The target is an antitoxin Xre/MbcA/ParS-like toxin-binding domain-containing protein from Pseudomonadota, possibly a single domain of it: MATTIGLFDSVPKDAFQFGYGTDFDARKVSEALRLKKEDVSHLASVSVKSVRYDDAIPEQVRERLAEIANTMNLVAATFDGDVAKAATWFLTRNPLLGDVAPRDMIRLGRYERLRRFIINAMREREPQRYAA

The starting binder is an antibody Fv: VH: QVQLQQSGAELVRPGTSVKISCKASGYSVADYFIGWVKQRPGHGLEWIGDIYLEDGETNYNEKFKGKATLTADTSSSTAYMQLSSLTSEDSAVYFCATWNFLSSYWGQGTTLTVSS VL: DIQMTQSSSSFSVSLGDRTTITCKASEDIKSFLAWFQQKPGNAPRLLISGADILATGVPSRFSGSGSGKDYTLSITSLQTEDVATYYCQQLYKLPLTFGGGTKLEIK

Here is the predicted structure of the unmutated complex.
């Protein structure tokens, strides 16, 4: 991908303070979106009993929640780092998403549709940066 | 860049129907709800409803149920609005538009004149 | 349905002056509010999204503020090209609804 930079190819500023790399706190993501273990089980394609957020966290859970964390931080950047406003946006039903909250798109298996919606909005706001 | 191109002006008689088109182009427009807005002089802007191009899911303002029917052709990236049982109250400029939380794109408008 | 009220239907303002346009929602819309500019014969143009986010290509003399039910569009250093009608729109609940519009004129 030498000529194209996607929104999720770089790590956004961590306004939510979820942490990076080995300091990533997957539990904070789940708590910010009020996800139950059953929700995390579905979005990461693991059994409910295997959902955990400590050192034994399944790789699928960690990876999925890290992707979601990056998406949340991208939205926070559009609100000038206001994490309360970004969290409200994720928790509020949104007519532009078919009258579903972003949080519910995540837990109900429509995360890729949400990602495209956010990516499209970012590209349209800053076309020079994201068009290449 | 999303661009919305609407069909041309219509002059029609009361009691008939009309179908207005809105062709979307740019990046993947199947990911959009395409909305429709009515504007009459002195009446401001009224949202009629919208349609999701990918699967045809619709939402209607209750005020326009029975008046407007929204359809889509995903293969041509085109949304349609049919207005039925036309009266002089339906004479207006009709816009198609799309919104995301940072941007909004509008068609050029289609003027409908209902006159006997 | 959420009613959006713009208290003034028109203003006359001098070139170079500051003006504000207000919009009140009938319930808390959590800053899910946009401002549009419309000139005769044209489609509306987005100015502000999310109550206070300036849209790409809009001059910095435009700004938005507010929360809850009460929102304001400010225009500083008014220019002749700012003569237009301004609408607020809530994007919080269906049906999406607009304010009645405020026409800005140069005196």
């Amino acid at each position: 991908m030498a000529t194209t930079i996607g929104l999720f190819d770089s790590v956004p500023k961590d306004a939510f303070q979820f942490g990076y790399g080995t300091d990533f706190d997957a539990r904070k993501v789940s708590e910010a979106l009020r996800l139950k273990k059953e929700d995390v089980s579905h979005l990461a394609s693991v059994s409910v009993k295997s959902v955990r957020y400590d050192d034994a966290i399944p790789e699928q859970v960690r990876e999925r929640l890290a992707e979601i964390a990056n998406t949340m931080n991208l939205v926070a950047a559009t609100f000038d780092g206001d994490v309360a406003k970004a969290a409200t946006w994720f928790l509020t039903r949104n007519p532009l998403l078919g009258d579903v909250a972003p949080r519910d798109m995540i837990r109900l298996g429509r995360y890729e549709r949400l990602r495209r919606f956010i990516i499209n909005a970012m590209r349209e706001r800053e076309p020079q940066r994201y068009a290449a | 860049q999303v661009q919305l191109q609407q069909s041309g002006a219509e002059l029609v008689r009361p009691g008939t129907s009309v179908k207005i088109s809105c062709k979307a182009s740019g990046y993947s427009v199947a990911d959009y709800f395409i909305g429709w807005v009515k504007q009459r002089p002195g009446h401001g802007l009224e949202w009629i409803g919208d349609i999701y191009l990918e699967d045809g899911e619709t939402n209607y303002n209750e005020k326009f149920k029975g008046k407007a029917t929204l359809t889509a052709d995903t293969s041509s990236s085109t949304a349609y609005m049919q207005l039925s049982s036309l009266t002089s109250e339906d004479s207006a400029v009709y816009f198609c538009a799309t919104w995301n939380f940072l941007s909004s794109y509008w068609g050029q408008g289609t003027t409908l004149t209902v006159s006997s | 349905d959420i009613q959006m009220t713009q208290s003034s239907s028109s203003f006359s303002v001098s070139l170079g002056d500051r003006t504000t346009i207000t919009c009140k929602a009938s319930e808390d819309i959590k800053s899910f509010l946009a401002w549009f500019q419309q000139k005769p014969g044209n489609a509306p143009r987005l100015l502000i999204s999310g109550a206070d986010i300036l849209a790409t290509g809009v001059p910095s003399r435009f700004s938005g503020s507010g929360s809850g039910k009460d929102y304001t569009l400010s225009i500083t250093s008014l220019q002749t090209e700012d003569v237009a009608t301004y609408y607020c729109q809530q994007l919080y609940k269906l049906p999406l609804t607009f304010g009645g519009g405020t026409k800005l004129e140069i005196k």

Binder residues carry H: (heavy chain) or L: (light chain), and target residues have no prefix. Numbering runs sequentially along each chain.

The site has a hydrophobic helical patch (F79, W89, F117, I118, A121) and a loop bearing P95 and L96, with charges at K85, R113, R116, E124 and R125. All structures and outcomes here are computed from models of the interface, not measured. Each round is compared with the reference, the best design so far.

## Round 1

H:F33->L and H:W99->I replace rings that rest against G98 and L96, respectively. Predicted affinity is far lower, and the starting design remains the reference. The variant cannot be placed reliably on the target. Smaller aliphatic side chains may cover this loop poorly.

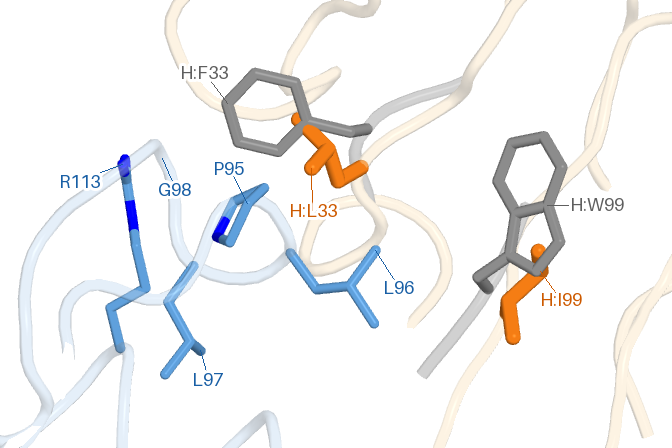
H:F33->L and H:W99->I near L96 and G98, with old side chains gray, new ones orange and target residues blue. The close-ups each come from a single predicted structure, whose polar contacts are dashed; the discussion ignores those that don't recur across predictions.

## Round 2

H:W99->E and L:L91->M alter two contacts with L96, while H:S103->N changes a residue that grazes E124 and R125. The set is predicted to impair binding and is dropped. H:E99 and L:M91 still meet L96, and H:N103 hydrogen-bonds to E124 and the A121 backbone. The cost of a carboxylate against leucine may outweigh these bonds.

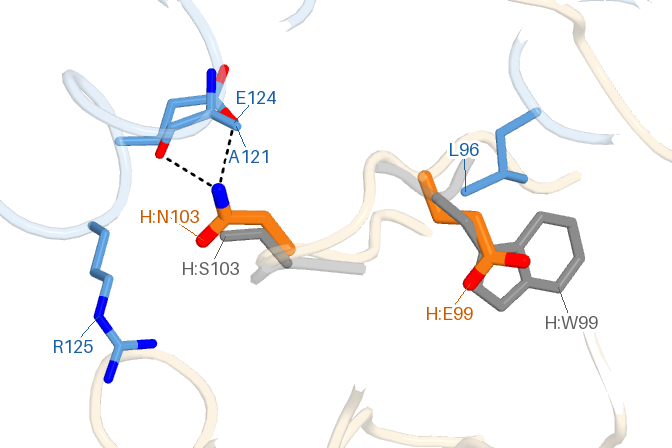
H:S103->N and H:W99->E with L96, A121, E124 and R125.

## Round 3

H:Y27->H changes a ring lying against N120 and E124, H:Y32->N a hydrogen-bond partner of E124, and H:W99->I a contact with L96. Predicted affinity is much lower, so the reference stands. No dependable binding mode emerges. Every set replacing H:W99 has lost ground, suggesting that its large ring matters, although none isolates it.

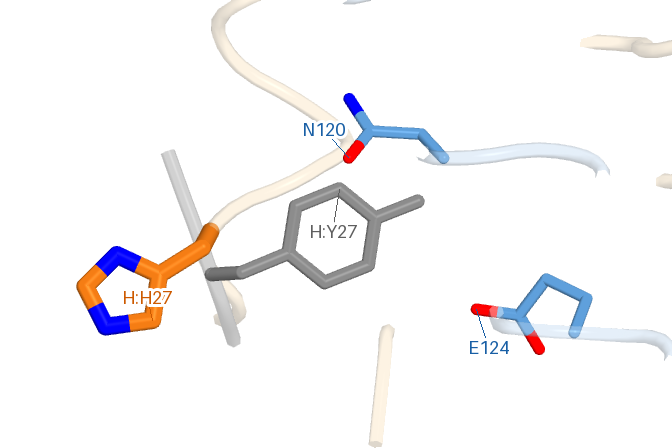
H:Y27->H beside N120 and E124.

## Round 4

H:Y27->A trims the ring at N120 and E124, H:D31->N neutralizes the salt-bridge partner of R116, and L:L54->K changes a residue whose backbone bonds to R125. These swaps are predicted to impair binding severely and are discarded. The pose is uncertain, but losing both aromatic surface and a charge pair is a plausible cause.

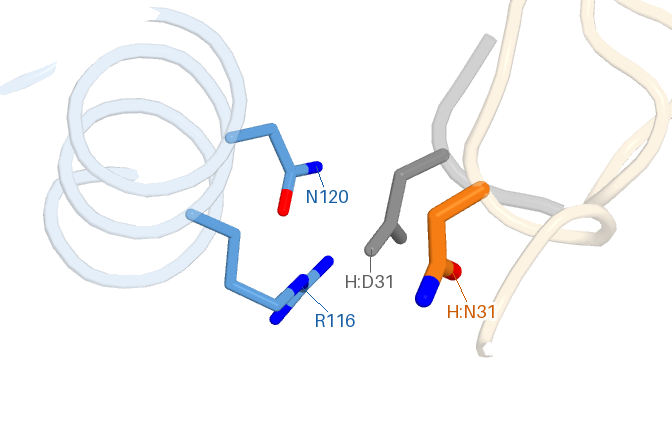
H:D31->N near R116 and N120, with the variant laid onto the reference pose.

## Round 5

H:S28->G and H:A30->R alter two CDR-H1 residues with no lasting target contact. Predicted affinity is higher, and the variant becomes the reference. H:G28 only brushes N120 and H:R30 finds no steady partner, while H:F101 gains contact with F79. Direct contacts at the swapped positions explain little; glycine may let the loop settle differently.

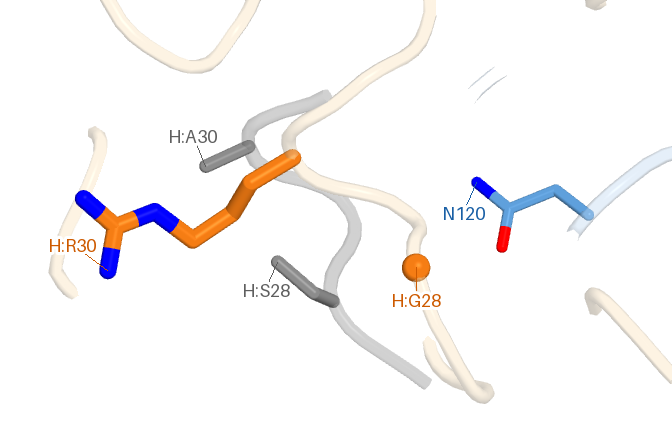
H:S28->G and H:A30->R with N120.

## Round 6

H:G28->S restores serine at a glancing contact with N120. It comes with L:K30->G, which removes a side chain skimming T88 and T92, and L:L91->M beside L96. Predicted affinity is far lower, and none is kept. Without a trustworthy pose the cause is unclear, though undoing part of round 5 may contribute.

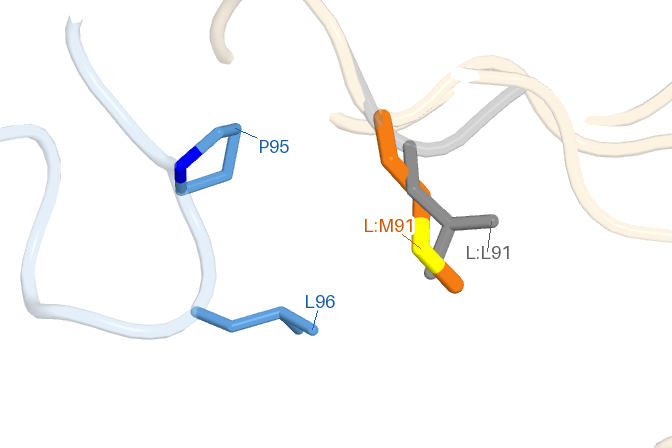
L:L91->M beside P95 and L96.

## Round 7

H:F33->N replaces a ring lying on L96 and G98, H:I34->L changes a residue without steady target contact, and L:T56->K changes one that grazes E124 and R125. The combination is predicted to improve binding, and all three enter the reference. H:N33 hydrogen-bonds to the L96 backbone and L:K56 to the E124 backbone, while H:L34 stays unengaged. Pairing with main-chain polar groups likely helps, though the contributions cannot be separated.

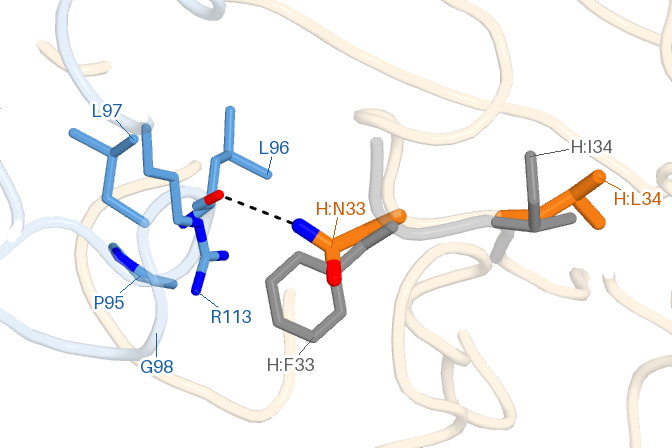
H:F33->N and H:I34->L with P95, L96, G98 and R113.

## Round 8

H:G28->S, at the edge of N120, accompanies H:L34->M, off the contact surface, and L:L96->R, at a contact with P95. Predicted affinity is much lower, leaving the reference unchanged. The model gives no reliable placement. A long, charged arginine probably suits the proline ring less well than leucine does.

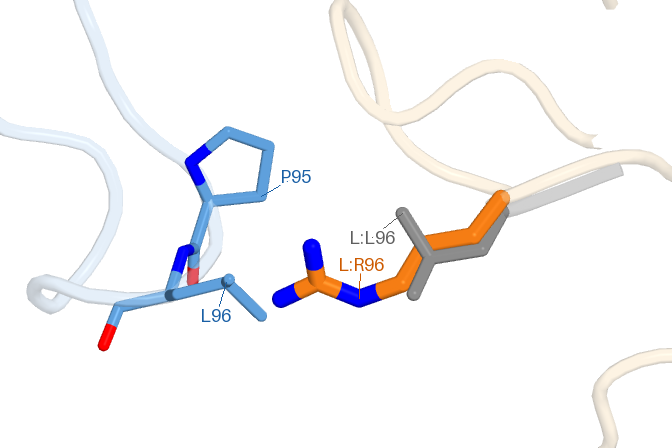
L:L96->R near target P95 and L96, with the variant laid onto the reference pose.

## Round 9

L:F32->P removes a ring that meets W89 and T92. L:G50->P and L:D52->S alter two partners of K85, one bonding through its backbone and the other through a salt bridge. The set is predicted to impair binding and is not retained. L:P50 reaches F79 and H:L102 gains contact with R125, but L:P32 and L:S52 disengage, and the L:L54 bond to R125 disappears. Losing the ring and both K85 links probably outweighs the gains, which include relief of a like-charge approach between L:K93 and R93.

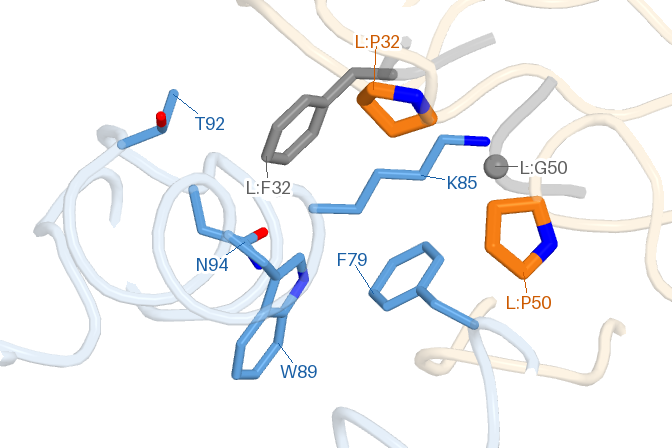
L:F32->P and L:G50->P with F79, K85, W89 and T92.

## Round 10

H:N33->Y replaces the amide bonded to the L96 backbone, and H:Y52->S removes a ring resting on R113. Predicted affinity is about the same, so the reference is kept. H:Y33 lies against G98, while H:S52 has no steady partner. H:E54 gains a salt bridge with R113, and H:D31 hydrogen-bonds to N120 and, through its own backbone, to R113. These polar links may offset the losses.

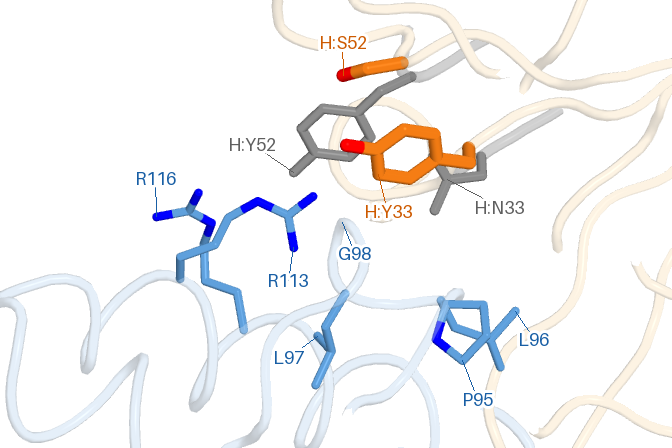
H:N33->Y and H:Y52->S with L96, G98, R113 and R116.

## Round 11

H:N33->Q lengthens the amide bonded to the L96 backbone. H:G28->S and L:L91->I alter faint contacts, the first with N120 and the second with P95 and L96. Predicted affinity is lower, and the swaps are dropped. H:Q33 bonds to R113 instead, L:I91 meets L96, and H:S28 still brushes N120. Despite gains at H:D31 and L:L94, H:Y32 loses N120, H:F101 loses F79 and L:G50 loses K85, which suggests a less favorable overall fit.

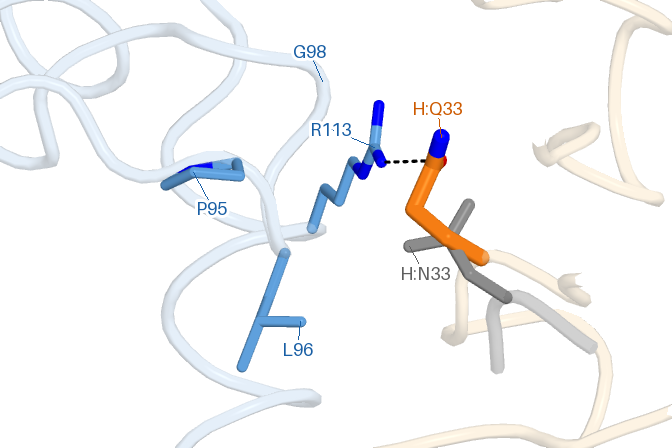
H:N33->Q with P95, L96, G98 and R113.

## Round 12

H:F101->W enlarges the ring nestled among F79, W89, F117, I118 and A121. H:Y52->Q and L:L96->Y change contacts with R113 and P95. Together they are predicted to impair binding greatly, and the reference holds. No convincing pose is found. Since H:Y52 could be replaced in round 10, crowding by either larger ring is the likelier cause.

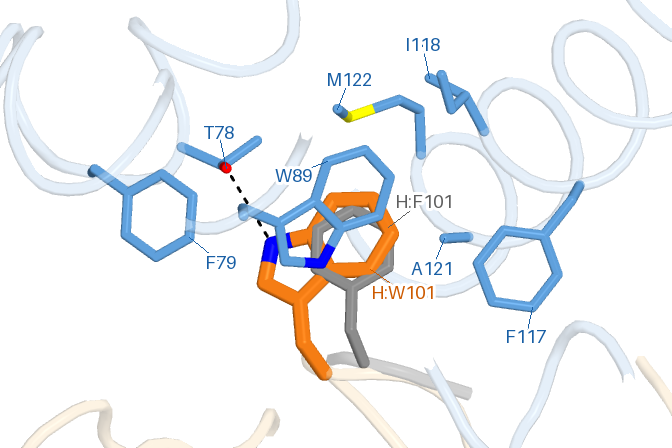
H:F101->W among F79, W89, F117, I118 and A121.

## Round 13

L:K56->T reverts the lysine bonded to the E124 backbone. H:S103->R changes a marginal contact with E124, and L:L91->M one with P95 and L96. Predicted affinity is far lower, and the variant is set aside. H:R103 lies against E124 without a salt bridge, L:M91 meets L96, and L:T56 only skims E124 and R125. H:N33 switches from the L96 backbone to R113, and H:F101 loses F79. The added packing apparently cannot replace that contact and the two backbone bonds from round 7.

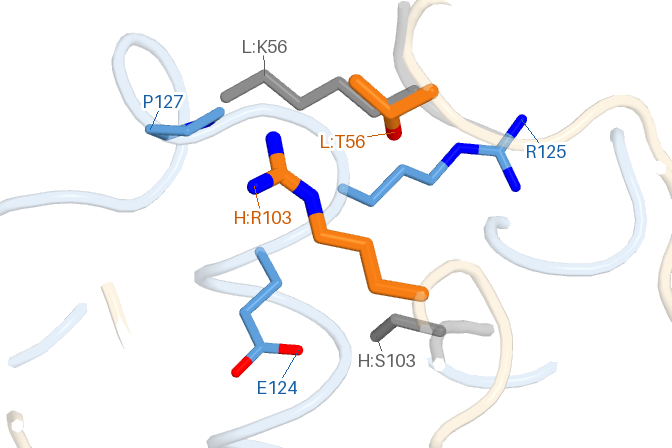
L:K56->T and H:S103->R with E124, R125 and P127.

## Round 14

H:Y105->R replaces a tyrosine that both rests on and hydrogen-bonds to E124. L:K30->Y alters a faint contact with T88 and T92, and L:L54->Y a residue whose backbone bonds to R125. The swaps are predicted to impair binding sharply and are discarded. H:R105 forms a salt bridge with E124 and L:Y54 keeps the backbone bond, but L:Y30 is unengaged and H:F101 loses F79. A charge pair may be a poor substitute for the tyrosine, though the contacts do not fully explain so large a drop.

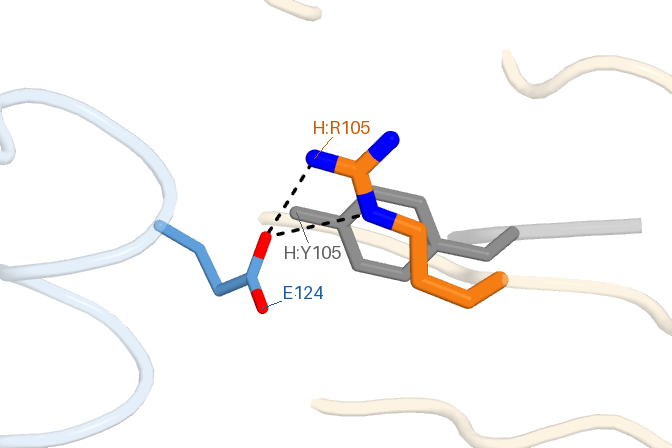
H:Y105->R beside E124.

## Final design

The best design overall is the reference from round 7: VH: QVQLQQSGAELVRPGTSVKISCKASGYGVRDYNLGWVKQRPGHGLEWIGDIYLEDGETNYNEKFKGKATLTADTSSSTAYMQLSSLTSEDSAVYFCATWNFLSSYWGQGTTLTVSS VL: DIQMTQSSSSFSVSLGDRTTITCKASEDIKSFLAWFQQKPGNAPRLLISGADILAKGVPSRFSGSGSGKDYTLSITSLQTEDVATYYCQQLYKLPLTFGGGTKLEIK

It carries H:S28->G, H:A30->R, H:F33->N, H:I34->L and L:T56->K. Its predicted affinity is far higher than that of the starting design, and its interface is modelled with confidence.

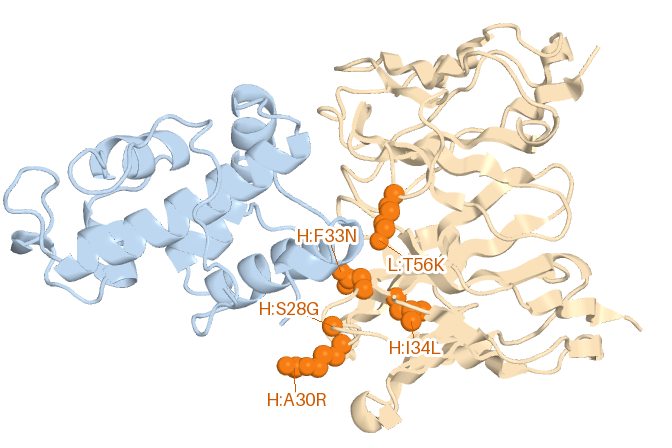
The final complex, with the target pale blue, the binder pale orange and side chains that differ from the start as orange spheres.

## What the target wants

Because swaps always come in groups, preferences at single positions are inferences. The predictions favor a hydrophobic center, with phenylalanine at H:101 in the helical patch, supported by H:L102, L:I53 and the ring of L:F32. On the target loop, they favor tryptophan at H:99 against L96 and leucine at L:96 against P95.

Around this center, they favor aspartates at H:31 and L:52 facing R116 and K85, and tyrosine at H:105 against E124. Asparagine at H:33 and lysine at L:56 supply hydrogen bonds to the target backbone, although H:Y33 paired with H:S52 does about as well. Glycine appears to suit H:28.

The predictions disfavor sets that shrink or charge H:W99, enlarge H:F101 or L:L96, put methionine at L:91 or prolines at L:32 and L:50, or remove the aspartate salt bridges. They also argue against new peripheral contacts that come with the loss of the contact between H:F101 and F79.